The target is an ASCH domain-containing protein from Eubacteriales.

Target sequence: MLHEMRLKPDPFEGIEAGKKKIEFRLWDEKRRLIKPGDKILFTNTDTGQNILTYVVDIHKADSFVQLKEVLVKKNLIEENDFEPSTMLKYYSSEEEKEYGVVGVEIALLSD

Starting binder, a 78-residue minibinder: GLEEVRRNVVRAKEEARKYTAYPGLVAVFDNYLEELEEAESEEEVERIADELRHAISHREPPPDVEAAFKQMLEEVLQ

In silico complex, binder last:
Amino acid sequence: MLHEMRLKPDPFEGIEAGKKKIEFRLWDEKRRLIKPGDKILFTNTDTGQNILTYVVDIHKADSFVQLKEVLVKKNLIEENDFEPSTMLKYYSSEEEKEYGVVGVEIALLSD
Amino acid sequence: GLEEVRRNVVRAKEEARKYTAYPGLVAVFDNYLEELEEAESEEEVERIADELRHAISHREPPPDVEAAFKQMLEEVLQ
Repeated sequence: MLHEMRLKPDPFEGIEAGKKKIEFRLWDEKRRLIKPGDKILFTNTDTGQNILTYVVDIHKADSFVQLKEVLVKKNLIEENDFEPSTMLKYYSSEEEKEYGVVGVEIALLSD
Repeated sequence: GLEEVRRNVVRAKEEARKYTAYPGLVAVFDNYLEELEEAESEEEVERIADELRHAISHREPPPDVEAAFKQMLEEVLQ
């Protein structure tokens, strides 16, 4: 299945460079449809450019703090790759508690 | 100026609260409005506004809701 998502310029460029492997979101109704083997088309919120990825795996947790801990333990990210408090720029703490959170593990299709 | 921004924030908070189906978006928008209200320079206002525009887009609300929240922000900046 193909999913469409928006992404800020910096993380978008991280995907282009092959440096960004995990996208962090709420585990909301839209994200619950995403499964390993699906595709995600990311659109740069500034330029409108697209990049096509595929879903390697889905990593769920009750909070972004817990999700970071799990992903660091699995060697999928490093401690300074993700600061959970930055997610308050996009989501309320109430939403985090209501939905839970997800790390969508992605890879470039051109790889 | 900054005094116009501060007055406009009050109106924007009232307008945003009408979007009762989008409590998360309203909460995030309100947090940015509080930052705008406390901003001490035009450069700070511009930075906060830009961050808010990207946050609205990142949340992927329906197009009419996205446009409404972006318009409310632009009216704060007048």

Every structure described here is a computed model, and whether a swap helps, hurts or does nothing was likewise judged by computation, not measured at the bench.

The first candidate carries p.Glu60Leu and p.Glu66Gln, and the pair is predicted to impair binding severely. In the parent sequence, Glu60 sits in the loop after the binder's third helix, where it forms salt bridges with the target's Lys30 and Arg31 and hydrogen-bonds to the backbone of the target's Arg6. Glu66, on helix 4, forms a salt bridge with that same Arg6. Neither replacement has a reliably modelled position. Both swaps remove a negative charge facing a basic patch, which probably matters, though the pair can't show which loss costs more.

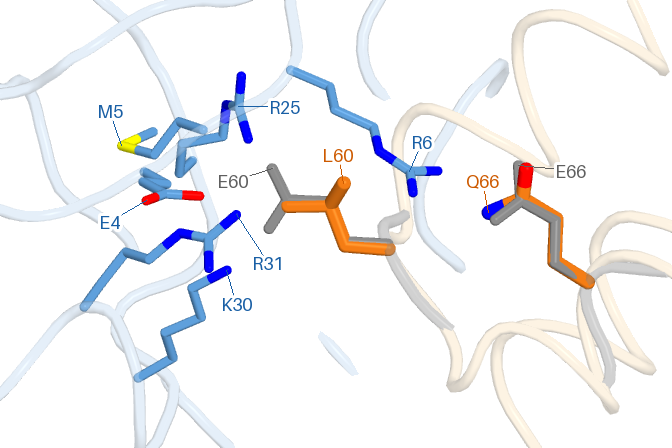
Binder swaps p.Glu60Leu and p.Glu66Gln laid onto the parent pose, near the target's Arg6, Lys30 and Arg31, with the old side chains in gray, the new ones in orange and the target's residues in blue. These views use one predicted model apiece and draw its polar contacts as dashes; only those that persist from model to model count as bonds in the text.

Next comes p.Ala55Arg, alone on helix 3 of the same parent sequence. It is predicted to impair binding severely. Ala55 is a small residue resting against the target's Tyr90, and the model gives no dependable placement for the arginine that replaces it. The likely problem is size: a long, charged side chain has to fit where a single methyl group sat.

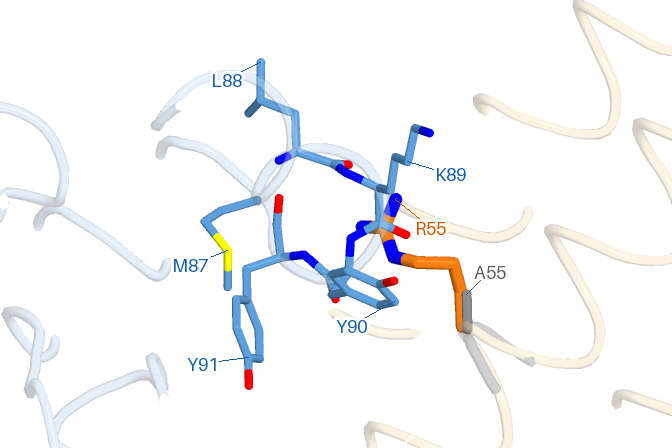
The binder's p.Ala55Arg laid onto the parent pose, beside the target's Lys89, Tyr90 and Tyr91.

Another candidate changes two neighbors on helix 3, p.His58Tyr and p.Arg59Met. Binding is predicted to suffer badly. In the parent sequence, His58 lies against the target's Arg25 and Tyr90 and hydrogen-bonds to Tyr91, while Arg59 hydrogen-bonds to the backbone of Tyr90 and forms a salt bridge with the target's Glu95. The new contacts can't be read with any confidence. Methionine has no charge to offer Glu95, a plausible part of the loss, but the tyrosine's share is unknown.

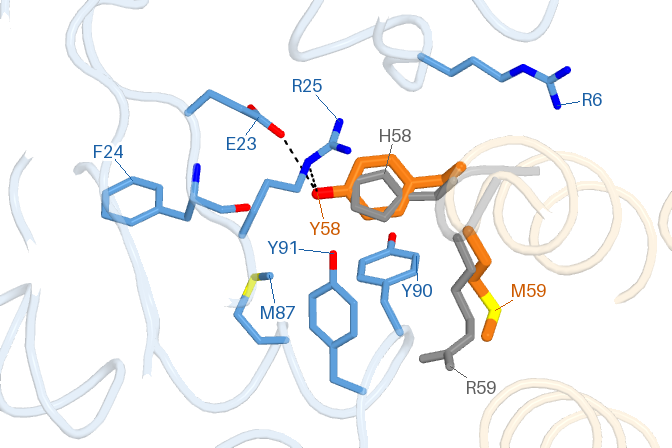
Binder swaps p.His58Tyr and p.Arg59Met, near the target's Arg25, Tyr90 and Tyr91.

With p.Tyr32Phe on helix 2 and p.Ser57Leu on helix 3, the candidate is predicted to impair binding, though less drastically. Tyr32 lies against the target's Lys89 and hydrogen-bonds to its backbone; Phe32 makes only slight contact there. Leu57, by contrast, covers the target's Arg6 and Thr45, where Ser57 touched Thr45 and hydrogen-bonded to Arg6 through its own backbone. Phenylalanine lacks the hydroxyl group needed for tyrosine's side-chain hydrogen bond, which may explain the result, but the leucine can't be ruled out.

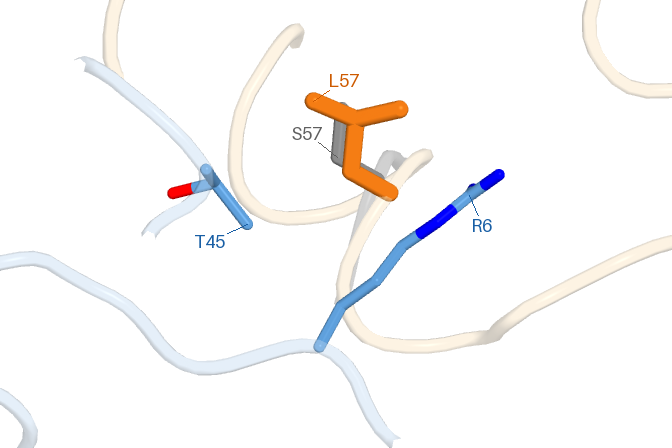
The binder's p.Ser57Leu, facing the target's Arg6 and Thr45.

The next pair is p.Ala27Leu and p.Glu66Leu, again on the starting design, and it is predicted to impair binding severely. Ala27, on helix 2, only grazes the target's Ser92, while Glu66 holds its salt bridge with Arg6. The model doesn't settle where either leucine goes. A leucine at 66 cannot pair with arginine's charge, which likely hurts; whether the bulkier residue at 27 adds to the damage is left open.

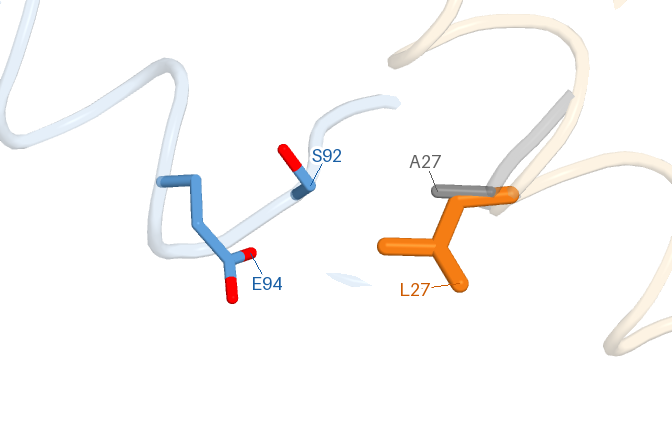
The binder's p.Ala27Leu, near the target's Ser92 and Glu94.

In the following candidate, p.Arg59Gln stands alone, and binding is predicted to be severely impaired. This swap isolates the position where Arg59 reaches both the backbone of the target's Tyr90 and the acidic side chain of Glu95. Glutamine is polar and can still hydrogen-bond, but it is neutral, and its contacts here are not dependably modelled. The lost positive charge is the likeliest culprit.

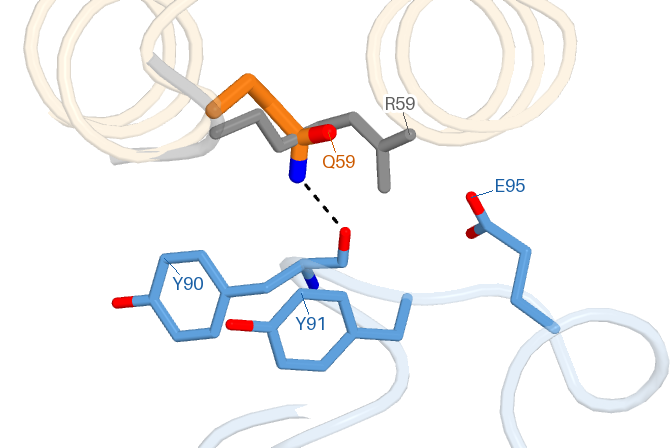
The binder's p.Arg59Gln, near the target's Tyr90, Tyr91 and Glu95.

Another single swap, p.Glu66Ala, is predicted to impair binding, by a smaller margin than the last. Ala66 makes no lasting contact with the target, so the salt bridge to Arg6 is gone. Nearby, Ser57 also loses its contacts with Arg6 and Thr45, while His54 gains a hydrogen bond to the target's Asp46. Alanine's short, uncharged side chain cannot replace the pairing with Arg6, a simple explanation for the decline.

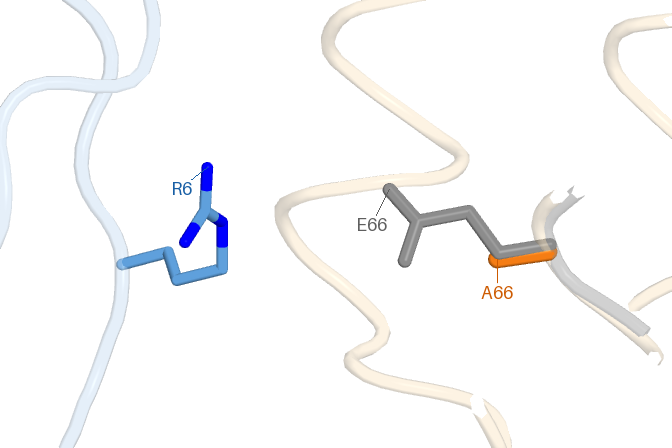
The binder's p.Glu66Ala, opposite the target's Arg6.

Two aromatic swaps come next, p.Tyr32Trp and p.His58Phe. Together they are predicted to improve binding, and both carry forward into a new parent sequence. Trp32 keeps the same contacts with Lys89 that Tyr32 had. Phe58 still lies against Arg25 and Tyr90, and now packs against Tyr91 in place of histidine's hydrogen bond. Elsewhere, the binder's Glu51 gains a salt bridge with the target's Lys8. A nonpolar aromatic ring probably suits the two target tyrosines, but the pair does not separate the swaps.

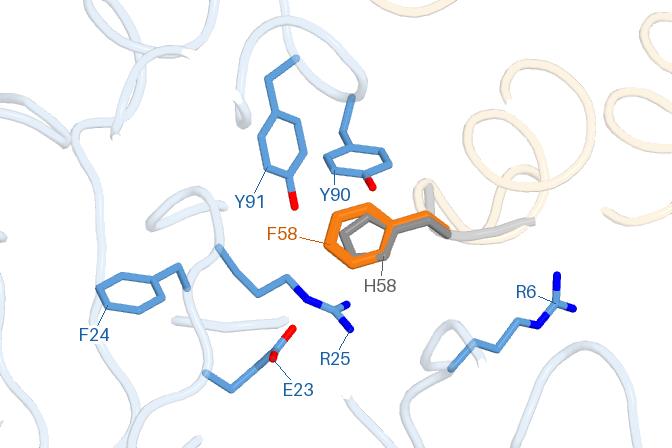
The binder's p.His58Phe, among the target's Arg25, Tyr90 and Tyr91.

On this new parent sequence, p.His54Asp and p.Glu60Gly are tried together, and they are predicted to impair binding. His54, on helix 3, packs against the target's Lys8 and Thr45 and hydrogen-bonds to Thr45. Asp54 instead forms a salt bridge with Lys8 and loses touch with Thr45, while Gly60 gives up all of Glu60's contacts with Arg6, Lys30 and Arg31. The new salt bridge evidently doesn't make up for the rest. Glycine, having no side chain, has nothing to offer the basic patch.

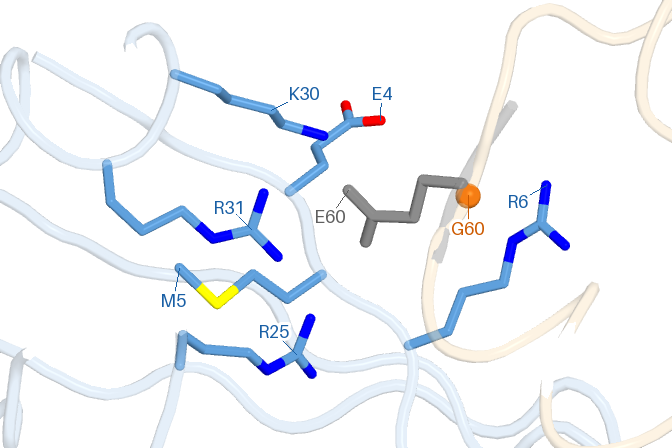
The binder's p.Glu60Gly, near the target's Arg6, Lys30 and Arg31.

Position 60 changes again in p.Ser57Leu plus p.Glu60Ser. This candidate is predicted to improve binding, and both swaps join the parent sequence. Leu57 covers Arg6 and Thr45 while its backbone keeps the hydrogen bond to Arg6. Ser60 loses Glu60's salt bridges, but its backbone hydrogen-bonds to Lys30. Leucine's larger nonpolar surface may account for the gain; the contacts don't explain why losing Glu60's charge is tolerated, and the swaps remain unseparated.

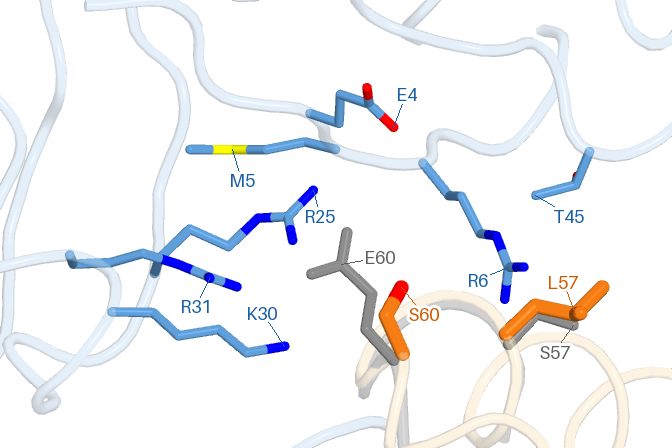
Binder swaps p.Ser57Leu and p.Glu60Ser, near the target's Arg6, Lys30, Arg31 and Thr45.

The next candidate joins p.Gly24Met on helix 2 with p.Arg59His on helix 3, and is predicted to impair binding severely. Met24 gains plenty, touching the target's Leu26, Tyr91, Glu95 and Tyr99, where Gly24 barely reached Glu95. His59 keeps the hydrogen bond to Tyr90's backbone and packs on Tyr91, but the salt bridge with Glu95 disappears. Histidine is usually mostly neutral near physiological pH, so it is a weak stand-in for arginine's charge, a likely factor despite methionine's added contacts.

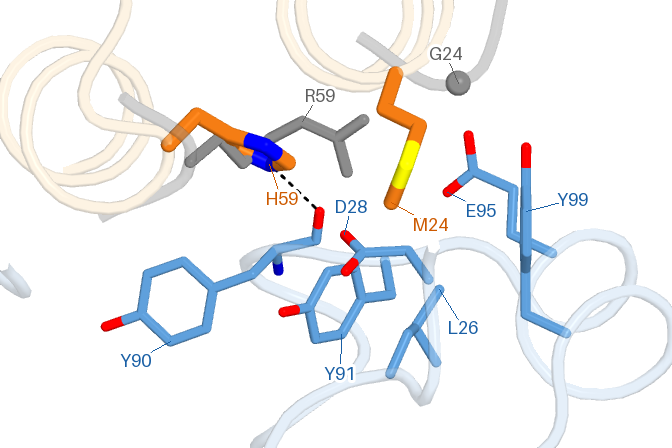
Binder swaps p.Gly24Met and p.Arg59His, near the target's Tyr90, Tyr91, Glu95 and Tyr99.

With p.Ala27Ile and p.Phe58Trp, binding is predicted to be severely impaired. Yet the contacts look generous: Ile27 packs on Ser92, and Trp58 touches Leu7, Arg25, Met87, Tyr90 and Tyr91 of the target. What goes missing is the hydrogen bond from residue 58's backbone to Arg25. Tryptophan's extra bulk may fit poorly, but the listed contacts don't account for so large a drop.

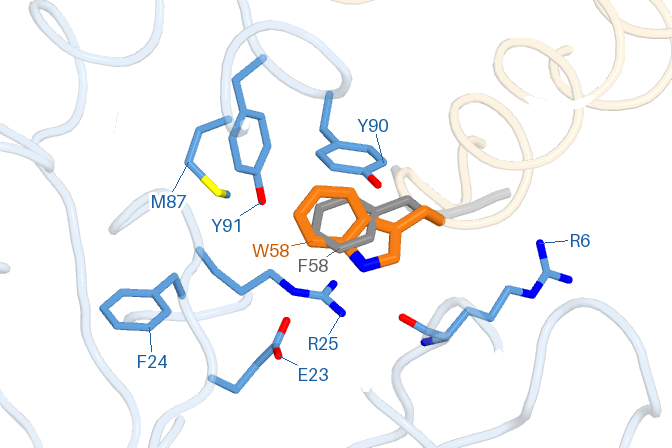
The binder's p.Phe58Trp, among the target's Arg25, Met87, Tyr90 and Tyr91.

Two alanines change in p.Ala27Arg and p.Ala55Gln, and this candidate too is predicted to impair binding severely. In the parent sequence both make only light contact, Ala27 with Ser92 and Ala55 with Lys89 and Tyr90. Neither new side chain has a trustworthy position. Both are much larger than alanine, so crowding is a reasonable guess, with no way to apportion it.

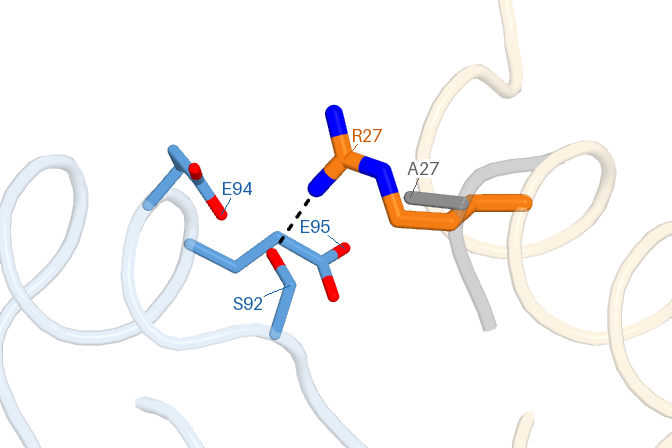
The binder's p.Ala27Arg, near the target's Ser92, Glu94 and Glu95.

Next, p.His54Tyr and p.Phe58Met are tried together, and the prediction is a severe loss of binding. Tyr54 packs on Leu7, Lys8, Thr45 and Tyr90 and hydrogen-bonds to the backbone of Lys8. Met58 still touches Arg25 and Tyr90 but loses Tyr91, along with the backbone hydrogen bond to Arg25. Methionine has no aromatic ring to set against the tyrosines, which may be the weak point.

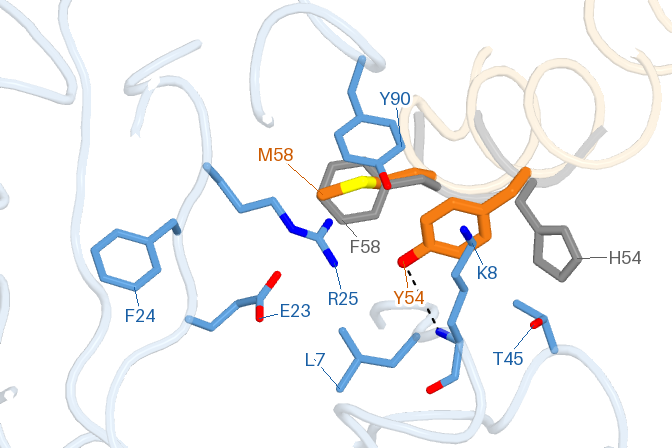
Binder swaps p.His54Tyr and p.Phe58Met, near the target's Lys8, Arg25, Thr45 and Tyr90.

A gentler pair, p.Trp32Tyr and p.Glu51Asp, is predicted to leave binding about the same, so the parent sequence stands. Tyr32 makes the same contacts with Lys89 as Trp32. Asp51, on helix 3, barely reaches Lys8 and Lys89, where Glu51 forms salt bridges with both. Aspartate's shorter side chain probably explains the lost reach, and the salt bridges seem to add little to the prediction.

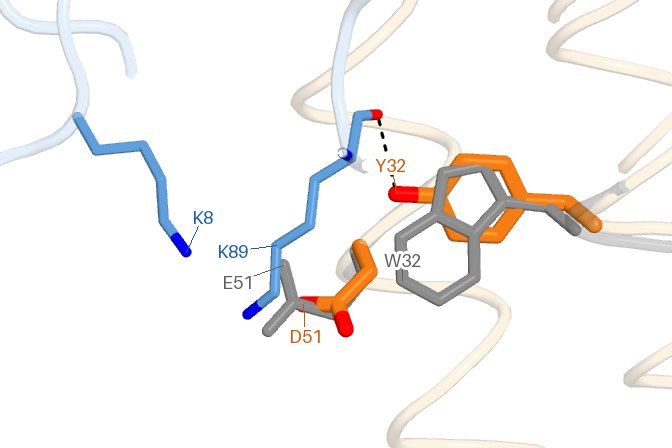
Binder swaps p.Trp32Tyr and p.Glu51Asp, near the target's Lys8 and Lys89.

Now p.His54Tyr appears by itself, and it is predicted to improve binding, so it enters the parent sequence. Tyr54 keeps its contacts with Lys8 and Thr45, adds Leu7 and Tyr90, and hydrogen-bonds to Lys8's backbone. Phe58 also reaches Met87, and Arg59's backbone hydrogen-bonds to Lys30. Tyrosine's larger aromatic surface with a polar tip plausibly suits this mixed patch. The comparison also places the earlier pair's loss on p.Phe58Met, since p.His54Tyr alone helps.

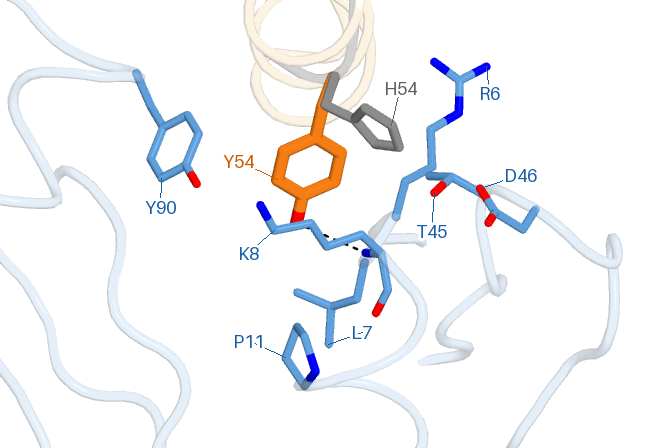
The binder's p.His54Tyr, near the target's Leu7, Lys8, Thr45 and Tyr90.

The last candidate combines p.Trp32Phe and p.Arg59Ser, and is predicted to impair binding severely. Trp32 has its hydrogen bond to Lys89's backbone to lose, and Arg59 its salt bridge with Glu95 and its hydrogen bonds to Tyr90 and Lys30. The replacements' contacts are not reliably modelled. Serine is short and uncharged, so it can't replace arginine's pairing with Glu95, though phenylalanine may share the blame.

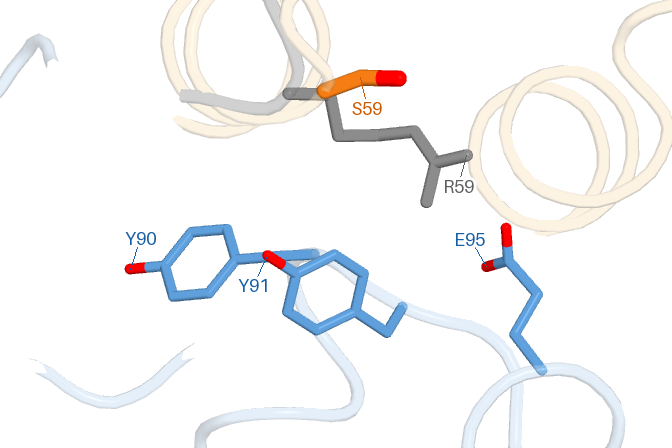
The binder's p.Arg59Ser laid onto the parent pose, near the target's Tyr90, Tyr91 and Glu95.

The best design is therefore the starting binder with p.Tyr32Trp, p.His54Tyr, p.Ser57Leu, p.His58Phe and p.Glu60Ser, and its predicted binding is far better than the start's.

Final binder: GLEEVRRNVVRAKEEARKYTAYPGLVAVFDNWLEELEEAESEEEVERIADELRYAILFRSPPPDVEAAFKQMLEEVLQ

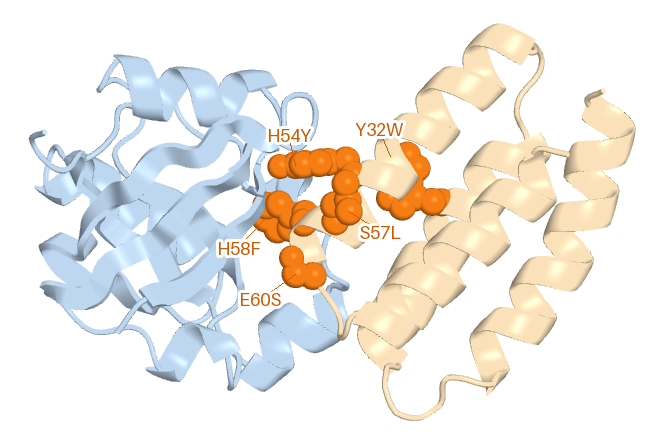
The whole final complex, with the target in pale blue, the binder in pale orange and the side chains that differ from the start as orange spheres.

What this target seems to want, according to the predictions, is a binder whose third helix carries most of the interface. Position 59 favors arginine, to pair with the target's Glu95: every replacement tried is predicted to be costly, and glutamine shows it alone. Position 58 favors phenylalanine against Tyr90 and Tyr91. Methionine is clearly worse there, while tyrosine and tryptophan fared badly only alongside other swaps. Position 54 favors tyrosine, which covers Leu7, Lys8, Thr45 and Tyr90.

Position 57 appears to welcome leucine over Arg6 and Thr45, though its one success came with serine at 60. That loop position is harder to read: glutamate's charge can apparently be given up for serine, while leucine and glycine appeared only in losing pairs. On helix 4, position 66 favors glutamate facing Arg6, since even alanine alone weakens the prediction. On helix 2, position 32 favors tryptophan or tyrosine, which can hydrogen-bond to Lys89's backbone; phenylalanine can't, and both pairs containing it did worse.

The predictions advise against arginine at 55, and probably against anything large there. Bulky residues at 27 are also suspect, though never tested alone. More contacts are no guarantee either: tryptophan at 58 and methionine at 24 both gained them in candidates predicted to bind far worse.